# Fitting a minibinder to an aromatic helical surface

Aromatic and aliphatic side chains on a protein surface pose a double problem: a binder must shield them from water while accommodating the polar and charged groups beside them. Here that surface belongs to a bacterial restriction endonuclease subunit S, possibly a single domain of it, and the binder has 74 residues. All structures and effects on binding are computed, not measured.

Target sequence: MWVRLEDIFHLQAGRFISASEIYGEYKEGLYPCYGGNGLRGFVKTYNREGKFPIIGRQGALCGNINFAEGKFYSTEHAVVVETFSNTDTLWANYFLIQLNLNQYATATAQPGLAVNKINDVLIPLPH

Starting binder: QKVPVFAAEMLDKNGDVVETVTIYRLSDGRYEVVTDKGTSIFTESEFHAFMIEFLKEAKNNGYRVLLFLPSSKR

In silico complex, binder last:
């Protein structure tokens, strides 16, 4: 059965944060910060809490998947994947990894992947 | 007691199943990974590494992976 990715996941990009607020190394009291190319560093605030796959949507590693746990910050180029109540987030994580979403990225010097383009990806669902 | 999480099948180029995996979450936070070759109990990080290698094997051979959710309704 073929469905759109938006039929099984809710995708939400995060918020801008200044590069000057991002630390290169972990220290106690900091939270992971995810951007378009995956983990960017560590920050003093968080805007998400839980277990979610994160789709990076900008840069050389566009389409990358990182699994975030606990308190973390997602930037505007990091798309948090939310599952419905009976869909395990670990299933979603490995499902998204095997899709190779980079194939849907723009073919430019700075690749990008729009959320609405990700939402429209057709996927086969086994029963 | 253990809770089913998901299952996976690796299919060769003819569509025949060459590997299977069934995943359960244990009450202590570890994962039980059941394959045709036996059962292993993994920490979360070991389970992740196992799954990455499973997907890499399929990609390297040009094989498909099907991921199954637990049965939802009757």
């Amino acid at each position: 059965m073929w469905v759109r990715l938006e039929d099984i996941f809710h995708l939400q990009a995060g918020r801008f944060i200044s590069a000057s607020e991002i630390y290169g190394e972990y220290k106690e009291g900091l939270y992971p910060c995810y951007g378009g190319n995956g983990l960017r560093g560590f920050v003093k605030t968080y805007n998400r809490e839980g277990k979610f796959p994160i789709i990076g949507r900008q840069g050389a590693l566009c389409g990358n998947i990182n699994f975030a746990e606990g308190k973390f910050y997602s930037t505007e180029h990091a798309v948090v994947v939310e599952t419905f109540s009976n869909t395990d987030t670990l299933w979603a994580n490995y499902f998204l990894i095997q899709l190779n979403l980079n194939q849907y990225a723009t073919a430019t010097a700075q690749p990008g992947l729009a959320v609405n383009k990700i939402n429209d990806v057709l996927i086969p669902l086994p029963h | 007691q253990k809770v089913p999480v998901f299952a996976a099948e690796m299919l060769d180029k003819n569509g025949d199943v060459v590997e299977t995996v069934t995943i359960y979450r244990l009450s202590d936070g570890r994962y039980e990974v059941v394959t045709d070759k036996g059962t292993s109990i993994f920490t979360e990080s070991e389970f992740h590494a196992f799954m990455i290698e499973f997907l890499k094997e399929a990609k390297n051979n040009g094989y498909r992976v099907l991921l199954f959710l637990p049965s939802s309704k009757r």

Each trial alters the parent, meaning the best design so far, and is judged against it. Residues belong to the binder unless marked as the target's.

## Trial 1

What does V5L+R25P+F47Y+F68H do to the starting design? It is predicted to be strongly deleterious. In the parent, V5 rests on target D88, F47 on target Y94 and F68 on target P126, while R25 lies near target K51. The variant has no reliable placement on the target. Proline removes a backbone NH and could disturb strand 2, but its effect cannot be separated from the others.

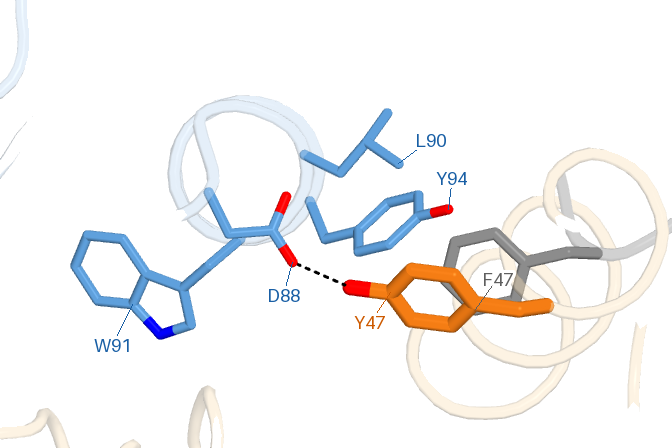
F47Y near target D88, L90, W91 and Y94, with the old side chain gray, the new one orange and target residues blue. Throughout, dashed lines are the polar contacts of just the one model drawn; a bond that most other predictions lack is treated as absent in the text.

## Trial 2

How does E19K+K59R+L67P+L69P fare? This set is also predicted to be strongly deleterious. E19 has no lasting partner and K59 only grazes target N100, but on strand 5, L67 covers target W91, Y94 and F95, and L69 meets target T87 and W91. No dependable complex emerges afterward. Two closely spaced prolines may distort the strand, though either alone might behave differently.

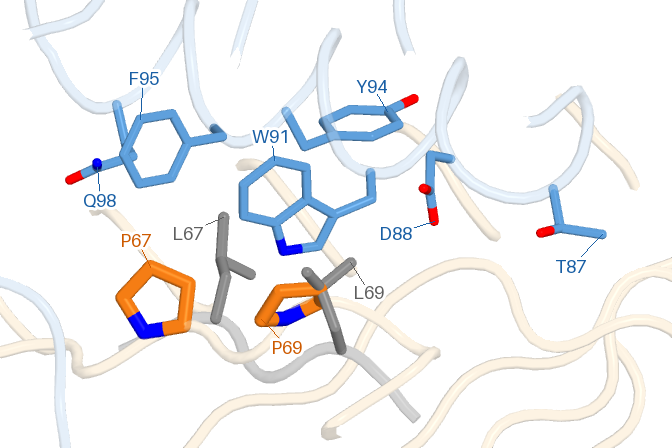
L67P+L69P beside target T87, W91, Y94 and F95.

## Trial 3

What follows from F6I+M51H+R64Q+L67F? The predicted effect is strongly deleterious. F6 on strand 1, M51 on helix 1 and L67 converge on target Y94 in the parent, with F6 also covering target L90 and W91; R64 makes no regular contact. The variant's position is uncertain, perhaps because so much of the packing around that tyrosine changes at once.

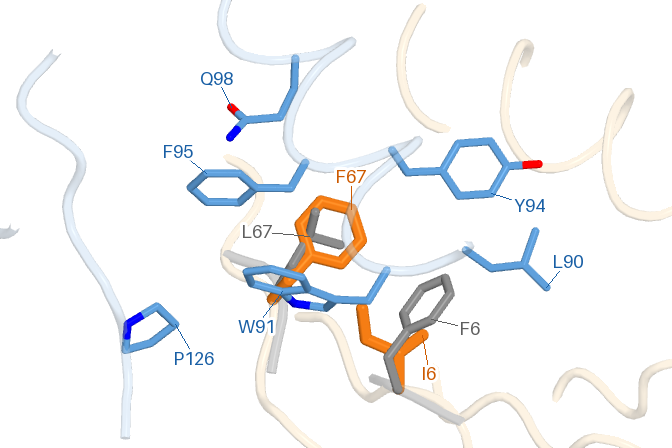
L67F+F6I laid onto the parent's pose, with target L90, W91, Y94 and F95.

## Trial 4

Does M51V+K59R+L67F+F68E help or hurt? It is predicted to be deleterious, so the starting design remains the parent. Valine shortens a side chain that reaches target Y94, phenylalanine adds bulk beside target W91, and glutamate puts charge where F68 meets target P126. K59R keeps its charge near target N100. Poorer nonpolar packing is plausible, but the new contacts cannot be modelled with confidence.

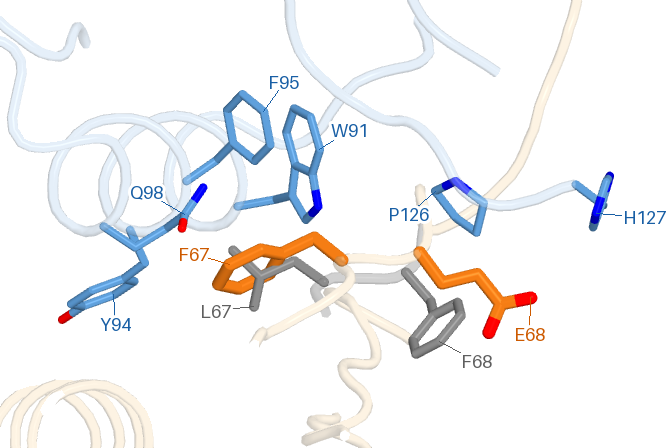
L67F+F68E with target W91, Y94, F95 and P126.

## Trial 5

What happens with F47L+L67I+L69P+P70N? The combination is predicted to be beneficial and becomes the parent. I67 still lies against target W91 and Y94, gives up target F95, and gains a hydrogen bond from its backbone to target W91. P69 keeps contact with that tryptophan while leaving target T87, and loop residue N70 bonds to the backbone of target N86, where P70 had no partner.

Packing on target Y94 thins: L47 only brushes it, and H48 and L55 stop pressing against it, though H48 keeps its hydrogen bond. A better seated strand 5 may outweigh these losses, but no single replacement can take the credit.

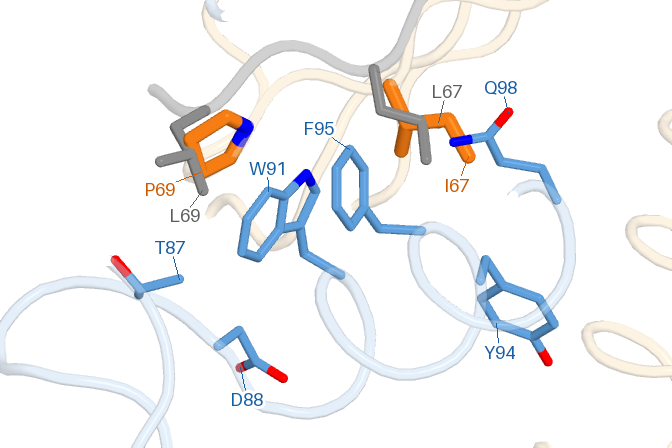
L67I+L69P beside target T87, W91, Y94 and F95.

## Trial 6

How does the new parent respond to V5I+F6H+R25P+F68M? The change is predicted to be strongly deleterious. In the parent, V5 touches target D88 and L90, R25 forms a salt bridge with target D88, and F68 meets target P126. The variant cannot be placed reliably. Proline cannot supply that bridge, and histidine brings polarity to where F6 covers target L90, W91 and Y94, so either could contribute.

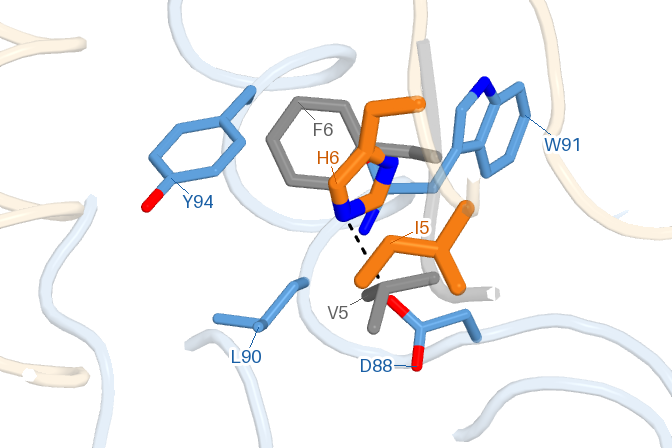
F6H+V5I with target D88, L90, W91 and Y94.

## Trial 7

What is the effect of V5I+Y31E+L47E+K59A? It is predicted to be strongly deleterious. Y31 on strand 3 lies against target L90, and L47 skims target L90 and Y94. Carboxylates are costly to strip of water in such surroundings, which may explain why no clear binding arrangement appears. The milder changes at V5 and K59 cannot be judged separately.

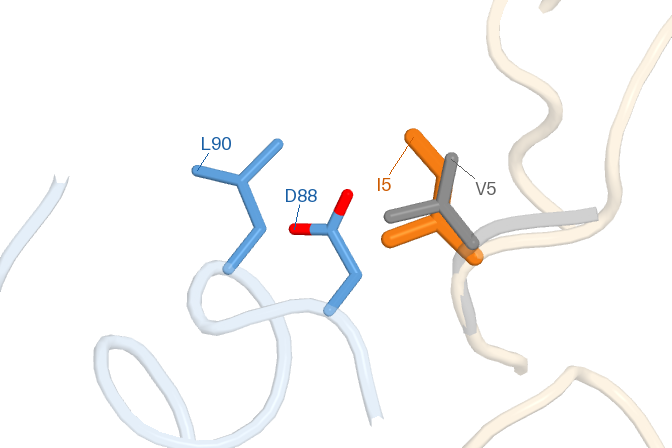
V5I beside target D88 and L90.

## Trial 8

Where does V5H+H48V+F68I+P69L lead? The prediction is again strongly deleterious. Valine cannot reproduce the hydrogen bond from H48 to target Y94, and the other replacements alter packing on target D88, L90, P126 and W91. Losing that bond may matter, although no trustworthy model of the complex is available to show it.

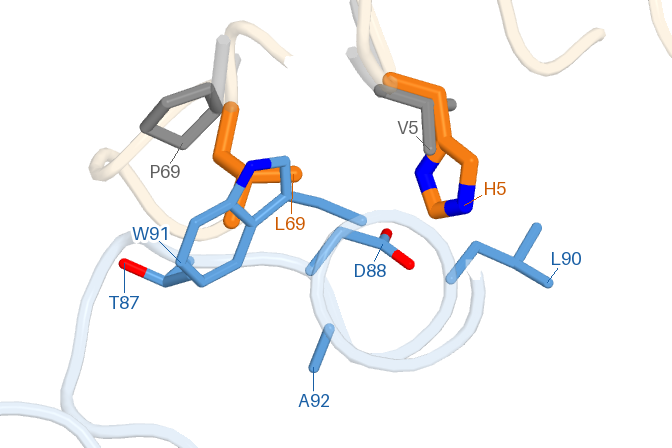
V5H+P69L laid onto the parent's pose, with target T87, D88, L90 and W91.

## Trial 9

What about R25F+L47E+I52V+F68Y? These replacements are predicted to be strongly deleterious. They remove the arginine paired with target D88, put an acid near target L90 and Y94, shorten the helix residue touching target I97, and add a hydroxyl near target P126. The binder's placement becomes unclear. L47E recurs from trial 7, which casts suspicion on it without isolating it.

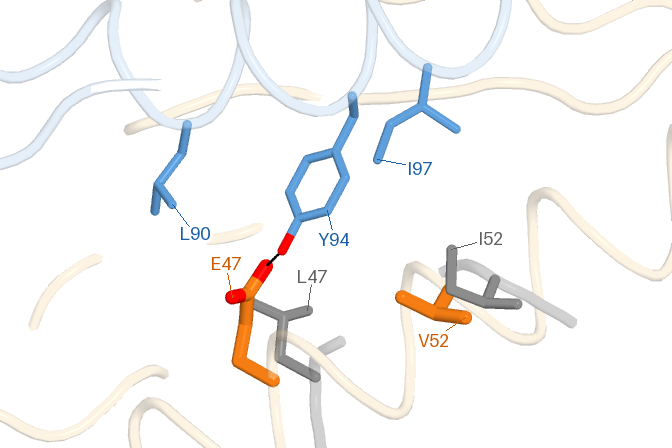
L47E+I52V with target L90, Y94 and I97.

## Trial 10

What does I52W do on its own? It is predicted to be deleterious. I52 sits against target I97, whereas tryptophan finds no lasting contact. Elsewhere, E44 gains a salt bridge with target K51, and H48 settles against target F67 and Y94, yet these gains do not compensate. The large ring probably fits poorly and shifts how the helix lies.

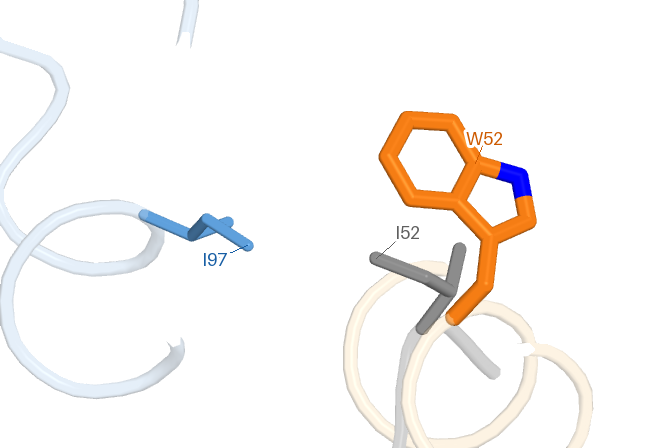
I52W beside target I97.

## Trial 11

And L55A, one helical turn along? This replacement is predicted to be strongly deleterious. L55 reaches target I97 and Q98, and with alanine the binder has no well-defined position on the target. Alanine generally suits helices, so the likelier cause is lost nonpolar bulk, whether at the interface or within the binder.

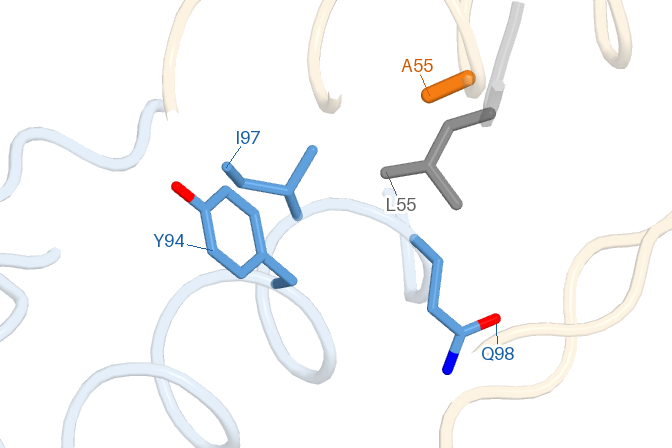
L55A with target Y94, I97 and Q98.

## Trial 12

How does V5H+E44I+L55F+I67L compare with the parent? It is predicted to be strongly deleterious. L67 loses both the backbone hydrogen bond and the packing with target W91, lying instead on target Y94, F95 and Q98. H5 keeps target D88 but loses target L90, F55 trades target I97 for target Y94, and the R25 salt bridge disappears. I44 removes a like-charge pairing with target E69 and touches target F67, apparently too little to offset the losses.

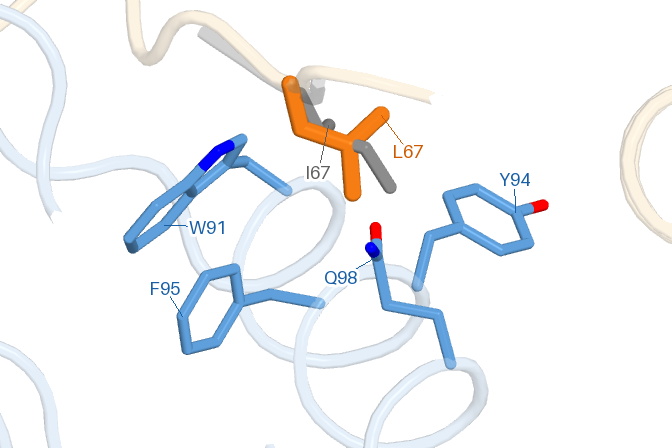
I67L among target W91, Y94, F95 and Q98.

## Trial 13

What comes of R25E+K59Y+I67L+F68L? The computed outcome is strongly deleterious. Glutamate at 25 might suit nearby target K51, but it would repel target D88, the arginine's partner. The other replacements alter side chains facing target N100, W91 and P126. With no convincing bound structure, charge reversal remains only one possible cause.

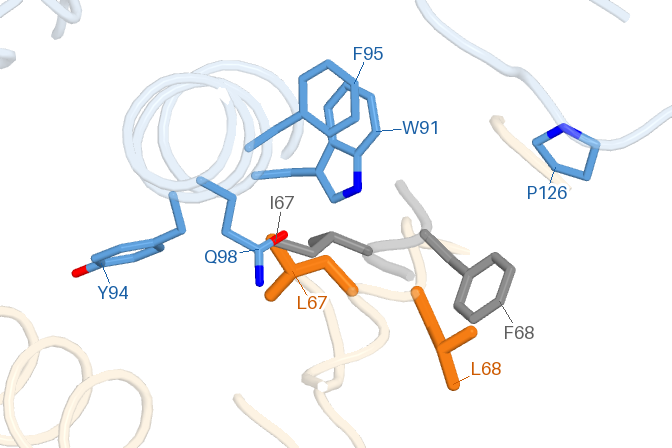
I67L+F68L with target W91, Y94, F95 and P126.

## Trial 14

Which way does F6L+E44Q+I52E+S72D move the design? It is predicted to be deleterious. L6 keeps target W91 and Y94 but loses target L90, and E52 no longer holds target I97. Q44 hydrogen-bonds to target E69 and, along with H48, contacts target F67, while loop position 72 stays unengaged. As in trial 10, gains around position 44 seem unable to make up for losing the isoleucine's contact.

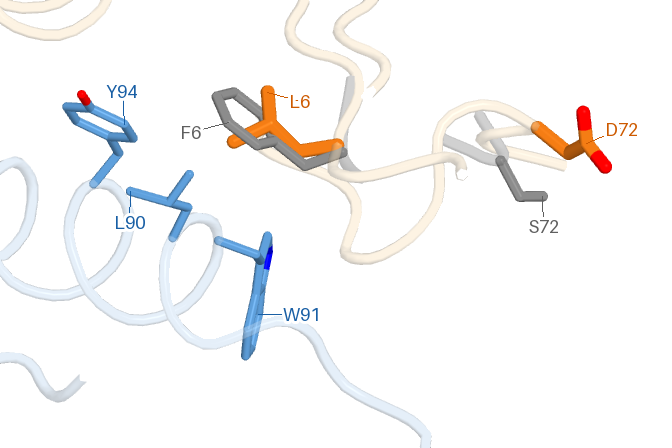
F6L+S72D, with target L90, W91 and Y94 drawn.

## Trial 15

What results from R25A+H48Q+I52V+V65I? The set is predicted to be strongly deleterious. Alanine cannot bridge to target D88, glutamine changes the group that bonds to target Y94, and valine offers less surface to target I97. V65 is only marginally in touch with target Q98. The variant lacks a credible docked position, possibly because several supports weaken together.

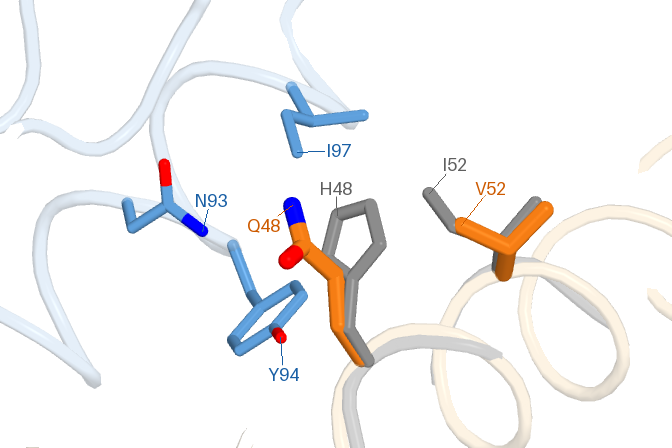
H48Q+I52V laid onto the parent's pose, with target N93, Y94 and I97.

## Trial 16

How does M51H fare alone? It is predicted to be strongly deleterious. Methionine's flexible, nonpolar chain lies against target Y94, and with histidine no reliable complex is modelled. A rigid, polar ring probably cannot fill the same space. This replacement may therefore also have contributed to the result of trial 3.

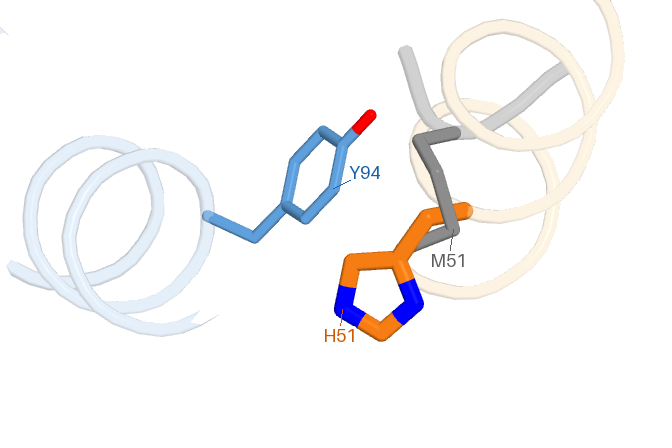
M51H beside target Y94.

## Trial 17

What does V5I do by itself? It is predicted to be beneficial and is carried forward. V5 touches target D88 and L90, whereas I5 touches only target D88, so the contacts do not explain the gain. The same replacement appears in trials 6 and 7, showing how companions can mask a favorable change.

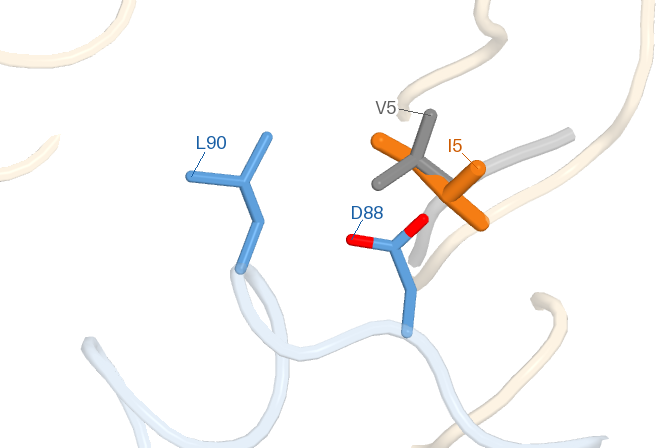
V5I with target D88 and L90.

## Trial 18

What happens when F6L+D16K+Y31F+L55I is added? The result is predicted to be beneficial, and all four replacements enter the parent. L6 keeps target W91 while releasing target L90 and Y94, and I5 now reaches target L90. F31 stays on target L90, I55 stays on target I97 and Q98, and loop position 16 remains without a partner. N70 loses its bond to target N86. The nonpolar side chains may fit together better, but their individual effects are unresolved.

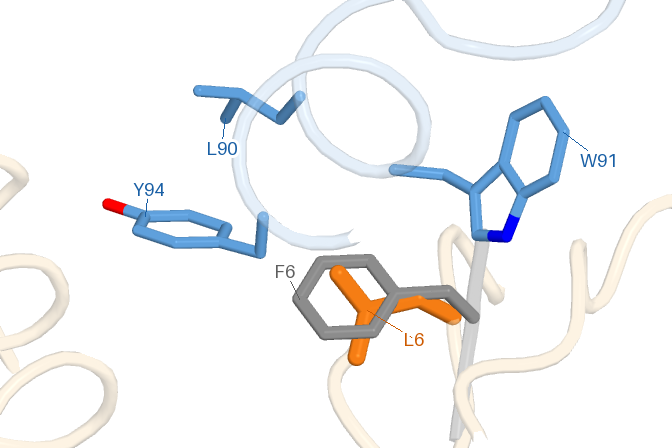
F6L with target L90, W91 and Y94.

## Trial 19

How does F31H+A49V+K59R+I67L turn out? It is predicted to be deleterious, and the parent stands. L67 keeps the backbone bond to target W91, but its packing moves from target W91, Y94 and Q98 to target Y94 and F95. H31 still meets target L90, V49 makes no lasting contact, and R59 only skims the surface. L6 regains target Y94, and R25 is no longer close to target K51. Less cover on the tryptophan, or a polar ring against leucine, could explain the decline.

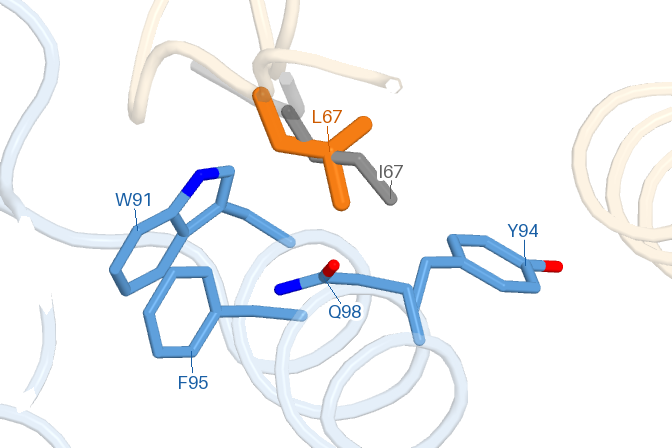
I67L beside target W91, Y94, F95 and Q98.

## The resulting design

The best design comes from trial 18 and is predicted to be far better than the start. It carries V5I+F6L+D16K+Y31F+F47L+L55I+L67I+L69P+P70N.

Final binder: QKVPILAAEMLDKNGKVVETVTIYRLSDGRFEVVTDKGTSIFTESELHAFMIEFIKEAKNNGYRVLIFPNSSKR

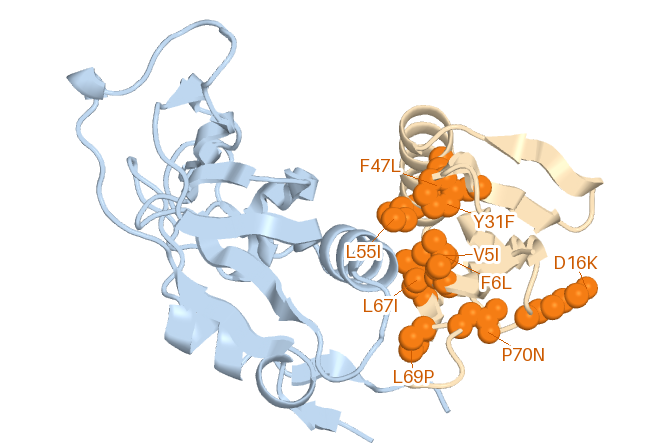
The final complex, with the target pale blue, the binder pale orange and side chains that differ from the start as orange spheres.

## What this target wants

The predictions favor a mainly nonpolar face around target W91 and Y94, with hydrogen bonds to both rings. L6, I67 and P69 cover the tryptophan, and the backbone at 67 bonds to it. Isoleucine seems preferable to leucine at 67, although they are never compared alone. M51 packs against the tyrosine while H48 supplies its hydrogen bond.

On one flank, the models favor medium-sized aliphatic side chains at 52 and 55, against target I97 and Q98. On the other, they favor isoleucine at 5 and retain F31 on target L90 and the salt bridge from R25 to target D88. F68 stays against target P126.

The clearest things to avoid, each tested alone, are histidine at 51, tryptophan at 52 and alanine at 55. Combined replacements argue more tentatively against acids at 31, 47 and 52, and against giving up R25, H48 or F68. In these predictions, extra contacts around position 44 do not rescue a design that loses packing on target I97 or W91.